The surface we are looking at is mostly helical, with a short loop running through it. It presents leucine, isoleucine and aromatic side chains alongside a few charged ones, and it belongs to a VPS37 C-terminal domain-containing protein from the flatworms, Platyhelminthes.

Here is the target sequence, which may be one domain of that protein: MSGNQDDIDDKEQGNIQSSASVLSDISILNIAKALTENDMRVFLLLNIPLTICINNYEEMRTFNQREAAFSQKTLMYWKKLRETVKDDIKIAELEYALRQSDHKELADILVERNRMNLEITRDLLQK

And here is our starting design, a helical minibinder of 70 residues: DEDEKEDAEAIKSGKPSNAIKIHYLSYKILLKPVKKLVKENPDDKEIQEAAANSTKGVEDELEALAKALQ

Predicted complex (target, then binder):
Amino acid sequence: MSGNQDDIDDKEQGNIQSSASVLSDISILNIAKALTENDMRVFLLLNIPLTICINNYEEMRTFNQREAAFSQKTLMYWKKLRETVKDDIKIAELEYALRQSDHKELADILVERNRMNLEITRDLLQK
Amino acid sequence: DEDEKEDAEAIKSGKPSNAIKIHYLSYKILLKPVKKLVKENPDDKEIQEAAANSTKGVEDELEALAKALQ
């Protein structure tokens, strides 16, 4: 045994991609790039406390983080808060919130990628 | 709107002596669209409940922050 735990390194990274759903970290990041403080309806419909949104927004502005950092941290909080909820329920909640907030195209992408068991990638959200 | 421009500049500066002001401004910036949604959708029970749950305690905190800045 080389003692390097190669099985862990190789397949655990692939497992991160194989847990690839529209709720994966990469998918959340790409969704977040389309959302700003102007999309508070999305976060409200996901039942995220406004204080969490305020803290994430303040952090983004105070530390000159990327513009998507606010929405990314806020959606990651939502995913962690609801980690005991089945993914299909969370995906339905996210789809509804996006459709109710004038993000029909993003919601369509979410549904289509979910049907394919694929992540949401950056090229799908160009613009 | 000069108030929103001044608010954005205060947040960008990140001055330690302005920590309360920065927190207050972040509340104002995010609470405004929430209040707009509540006002524009008075019969939408889902929006009303979501806003009530999401904003629990926020108005009291905002008022306290405003006093601290006087």

All the structures, and every verdict on whether binding rises, falls or holds, are computed rather than measured. We compare each variant with the current lead, which at first is the starting design.

We begin with p.Tyr27Gln and p.Val58Lys together. The binder's Tyr27, in helix 2, rests against target Ile54, and its Val58, in helix 4, against target Leu50. The predicted interface after these substitutions is less stable, and no reliable pose emerges. A long, charged lysine may sit badly beside a hydrophobic leucine, but we cannot separate the two effects. Neither substitution is kept.

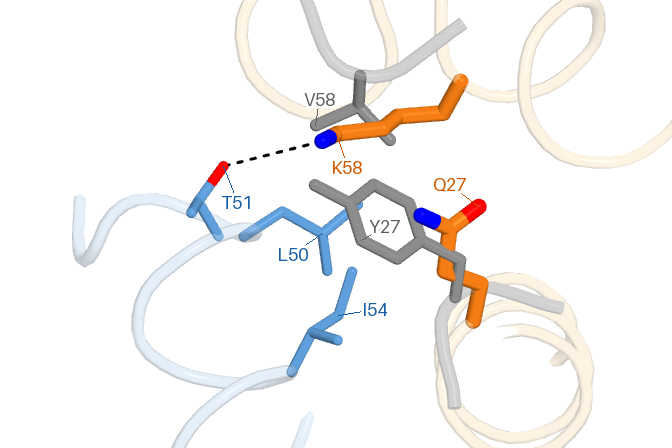
The p.Tyr27Gln and p.Val58Lys substitutions near target Leu50, Thr51 and Ile54, with old side chains gray, new ones orange and target residues blue. In every panel, a dashed line is a polar contact in that particular model; some don't hold up in repeat predictions, and the text doesn't count them.

Next, p.Ile11Ser comes with p.Asn53Glu. The binder's Ile11, in helix 1, leans on target Arg61, while its Asn53, in helix 3, has no lasting contact with the target. This variant is expected to bind about as well as the current lead, which stays in place. Neither new residue holds on to the target, so the isoleucine's contact seems dispensable in this setting.

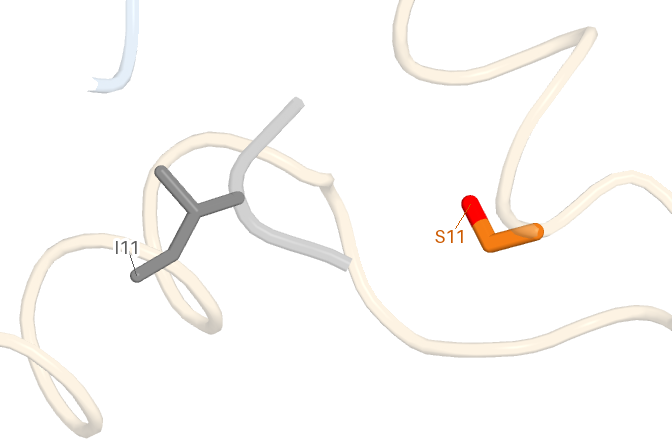
The p.Ile11Ser substitution, with the old binder laid onto the new pose.

Now take p.Val58Leu alone, again replacing the valine that meets target Leu50. Here the prediction is looser binding, and we keep the valine. The complex is too uncertain for us to read new contacts. Since leucine is also hydrophobic, the likely trouble is its extra size or different branching.

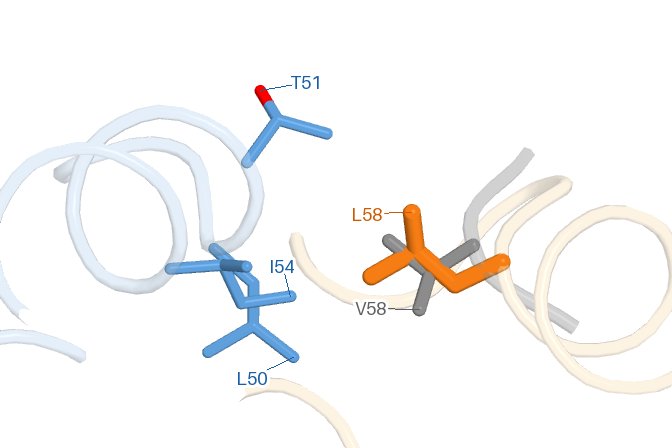
The p.Val58Leu substitution near target Leu50, Thr51 and Ile54.

In helix 2, p.His23Tyr replaces a histidine that lies against target Glu58 and hydrogen-bonds to it. The binder ends up with about the same predicted affinity, so the lead is unchanged. Tyrosine touches target Ile54 and Glu58 and makes its hydrogen bond to target Asn55 instead, while binder Ile11 loses target Arg61. The gains and losses may simply cancel.

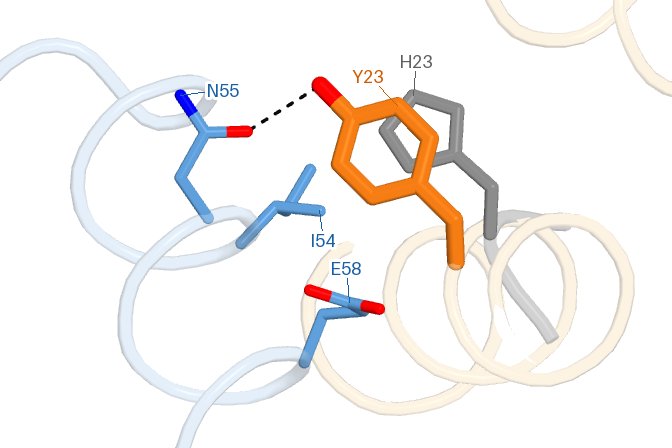
The p.His23Tyr substitution near target Ile54, Asn55 and Glu58.

Further along that helix is p.Leu30Phe. The binder's leucine nestles among target Cys53, Ile54, Tyr57 and Phe70. Modelled with the target, this variant is seemingly a weaker binder, and we set it aside. There is no dependable pose to inspect, but a rigid aromatic ring may be the wrong shape for this hydrophobic pocket.

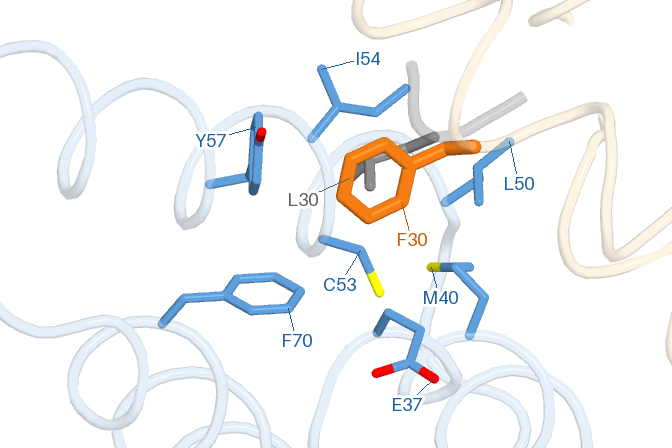
The p.Leu30Phe substitution among target residues including Cys53, Ile54, Tyr57 and Phe70.

One helical turn on, p.Val34Leu changes a valine that touches target Met40, Leu44 and Leu50. The interface is computed to be less stable, so valine stays. The binder cannot be placed with confidence. Leucine adds just one carbon, but where a side chain is already closely surrounded, that could be enough to hold the two surfaces apart.

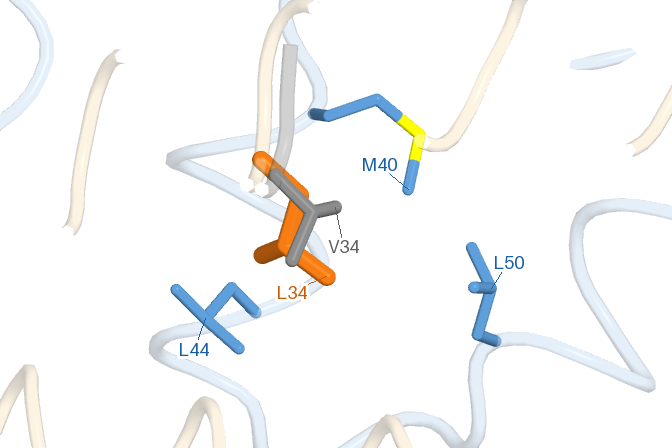
The p.Val34Leu substitution near target Met40, Leu44 and Leu50.

Over in helix 3, consider p.Ser54Arg. The binder's serine hydrogen-bonds to the backbone of target Ile48 and Leu50, where the loop runs into a helix, and its own backbone also bonds to that of Leu50. This variant is predicted to bind less tightly than the current lead and is dropped. It gives no trustworthy pose. Serine's hydroxyl sits close to the main chain, and a long arginine probably cannot allow so near an approach.

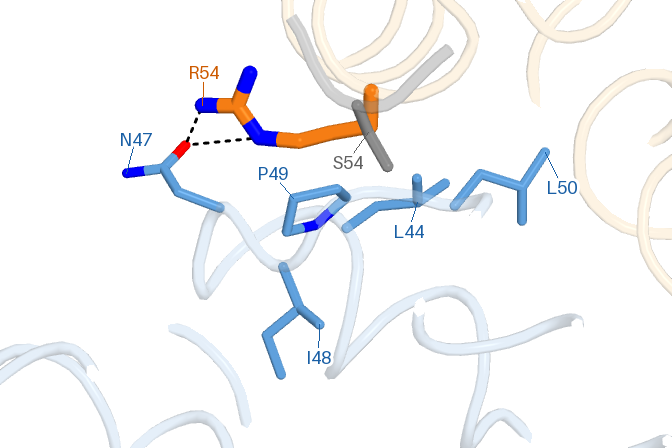
The p.Ser54Arg substitution near target Leu44, Asn47, Ile48, Pro49 and Leu50.

The next variant pairs p.Leu30Val with p.Ala51Gln. Binder Leu30 occupies the pocket of target Cys53, Ile54, Tyr57 and Phe70, and binder Ala51, in helix 3, just grazes target Leu44. For this pair, the computed binding is looser, and neither is retained. The new contacts are uncertain. Valine may fall short of filling the pocket, glutamine may crowd the interface, or both.

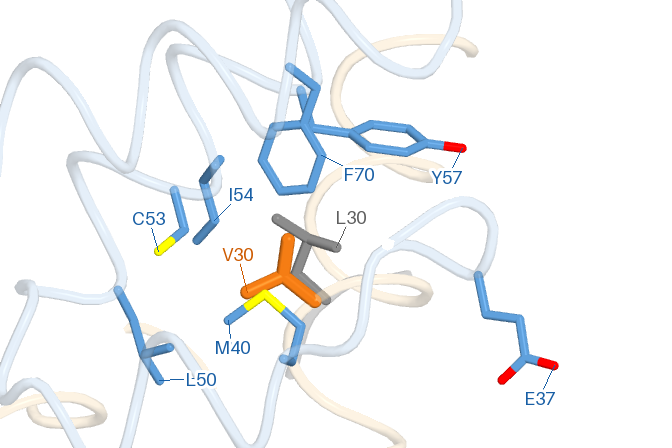
The p.Leu30Val substitution among target residues including Cys53, Ile54, Tyr57 and Phe70.

With p.His23Arg, we return to the histidine that touches and hydrogen-bonds to target Glu58. The binder ends up with better predicted binding, and this becomes the current lead. Arginine still lies against that glutamate and now forms a salt bridge with it. A plausible reason is the reach and shape of its flat guanidinium group, which pairs well with a carboxylate.

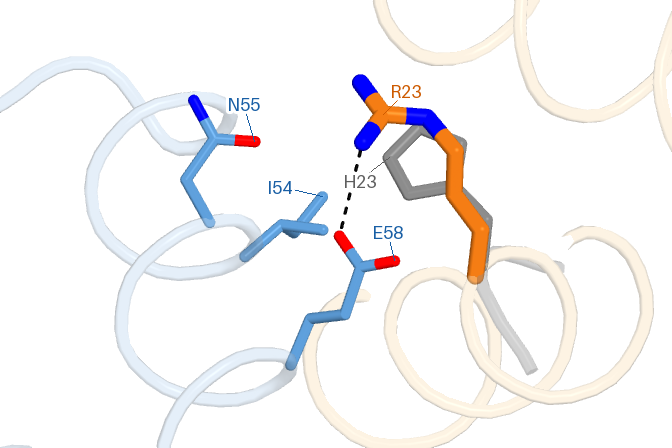
The p.His23Arg substitution near target Ile54, Asn55 and Glu58.

On that background, p.Tyr27Trp replaces the tyrosine resting on target Ile54. In the modelled complex, this variant appears to be a far weaker binder, and it is not kept. Yet tryptophan spreads across target Leu50, Thr51 and Ile54, and binder Arg23 gains a hydrogen bond to target Asn55, although binder Ser26 loses target Glu58. The bulky ring may disturb how the helix sits. Touching more of the target does not guarantee a better fit.

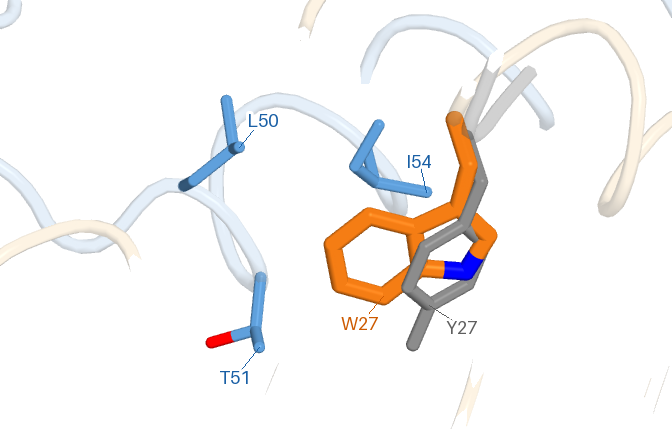
The p.Tyr27Trp substitution near target Leu50, Thr51 and Ile54.

Next door, p.Ser26Tyr changes a serine that lies against target Tyr57 and Glu58. The resulting interface is predicted to be less stable, so serine stays. Tyrosine keeps those partners and reaches target Arg61, while binder Tyr27 picks up target Leu50. Binder Arg23 gains target Ile54 and Asn55 but no longer packs closely against Glu58. The larger side chain may be displacing that arginine from a favorable position.

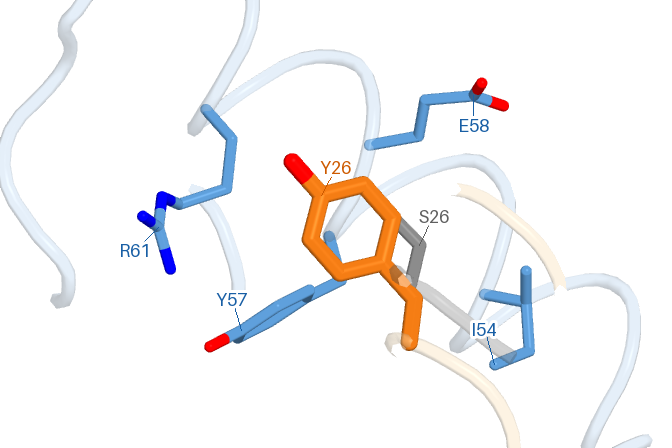
The p.Ser26Tyr substitution near target Ile54, Tyr57, Glu58 and Arg61.

Now p.Arg23His comes with p.Glu46Leu. Binder Arg23 has its salt bridge to target Glu58, and binder Glu46, in helix 3, touches target Leu45 and Tyr96, hydrogen-bonding to the tyrosine. We expect this variant, from its model, to bind less tightly than the current lead, which stands. Histidine trades the salt bridge for a hydrogen bond, leucine keeps only the packing against target Tyr96, and binder Ser26 loses target Glu58. Undoing the arginine could explain the result by itself, so the leucine's share is unclear.

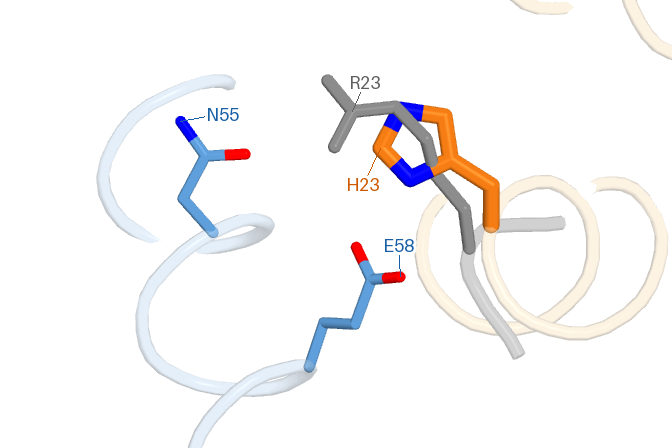
The p.Arg23His substitution near target Asn55 and Glu58.

Then we have p.Tyr27Val with p.Val58Ser, at the binder positions that meet target Ile54 and Leu50 respectively. For these, the prediction is tighter binding, and both join Arg23 in the current lead. Valine keeps the contact with target Ile54, while serine only brushes target Leu50 and Ile54. Binder Arg23 adds a hydrogen bond to target Asn55, and binder Ile29 and Leu30 reach target Glu37. Smaller side chains may let the binder settle closer, though neither substitution can take the credit alone.

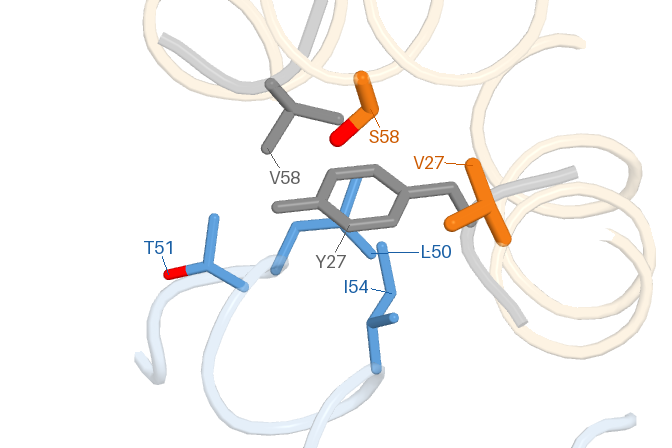
The p.Tyr27Val and p.Val58Ser substitutions near target Leu50, Thr51 and Ile54.

In p.Arg23Lys, the arginine being replaced hydrogen-bonds to target Asn55 and lies against target Glu58 in a salt bridge. The binder ends up with far worse predicted binding, so arginine stays. Lysine makes the same kinds of contact with the same partners, so the contacts do not explain the drop. Positive charge alone seems insufficient, and the guanidinium's geometry may matter.

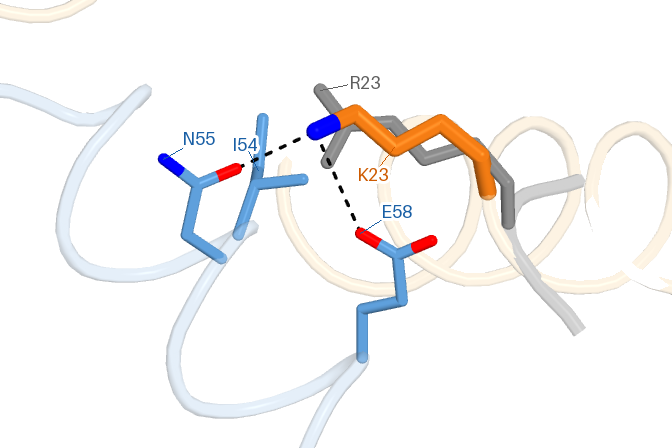
The p.Arg23Lys substitution near target Ile54, Asn55 and Glu58.

Back in helix 1, p.Asp7Leu replaces an aspartate that has no persistent contact with the target. Modelled in complex, this variant is seemingly a far stronger binder, and it becomes the current lead. Leucine settles against target Tyr57 and Arg61. That arginine also gains a backbone hydrogen bond with binder Glu4 and contact with binder Ile11, while binder Ala51 meets target Leu44. In exchange, binder Ser26 leaves target Glu58, and binder Ile29 and Leu30 leave target Glu37. Leucine probably suits the tyrosine ring and the arginine's nonpolar stem, drawing helix 1 into the interface.

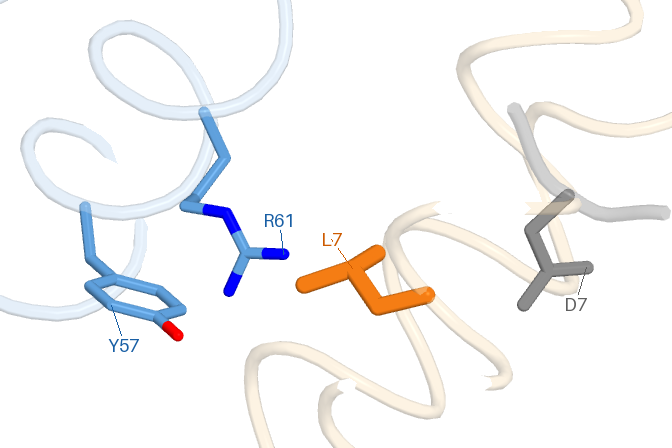
The p.Asp7Leu substitution near target Tyr57 and Arg61, with the old binder laid onto the new pose.

With p.Leu30Met, we revisit the leucine among target Cys53, Ile54, Tyr57 and Phe70. The computed interface is about as stable as before, and the lead keeps its leucine. Methionine holds the same partners and adds target Met40, while binder Ser26 regains target Glu58. Its flexible chain, similar to leucine in volume, can presumably adapt to the pocket.

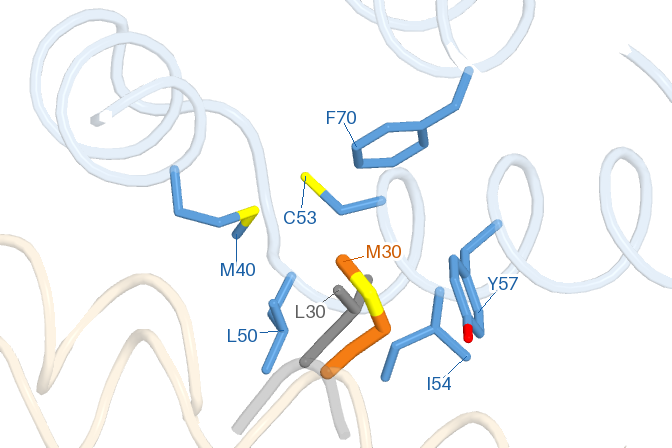
The p.Leu30Met substitution among target residues including Met40, Cys53, Ile54, Tyr57 and Phe70.

The best design of the series therefore carries p.Asp7Leu, p.His23Arg, p.Tyr27Val and p.Val58Ser. It is predicted to bind far better than the start, and its interface is modelled with confidence.

Here is its sequence: DEDEKELAEAIKSGKPSNAIKIRYLSVKILLKPVKKLVKENPDDKEIQEAAANSTKGSEDELEALAKALQ

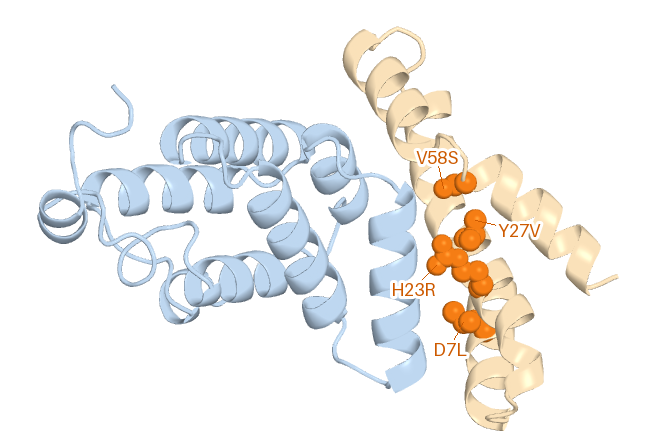
The whole final complex, with the target pale blue, the binder pale orange and the side chains that differ from the start shown as orange spheres.

So what does this target want from a binder? The predictions favor a medium-sized hydrophobic residue, leucine or methionine, at binder position 30, in the pocket of target Cys53, Ile54, Tyr57 and Phe70. They favor leucine at binder position 7, against target Tyr57 and Arg61, and specifically arginine at binder position 23, facing target Asn55 and Glu58. They also favor keeping binder Ser54 against the target's backbone and, less certainly, binder Glu46 beside target Tyr96.

Around those anchors, the predictions lean toward compact side chains on the binder: serine at 26, valine at 34, and valine at 27 together with serine at 58. What they disfavor is extra bulk at those positions or at 54, phenylalanine and possibly valine at 30, and lysine as a stand-in for arginine at 23.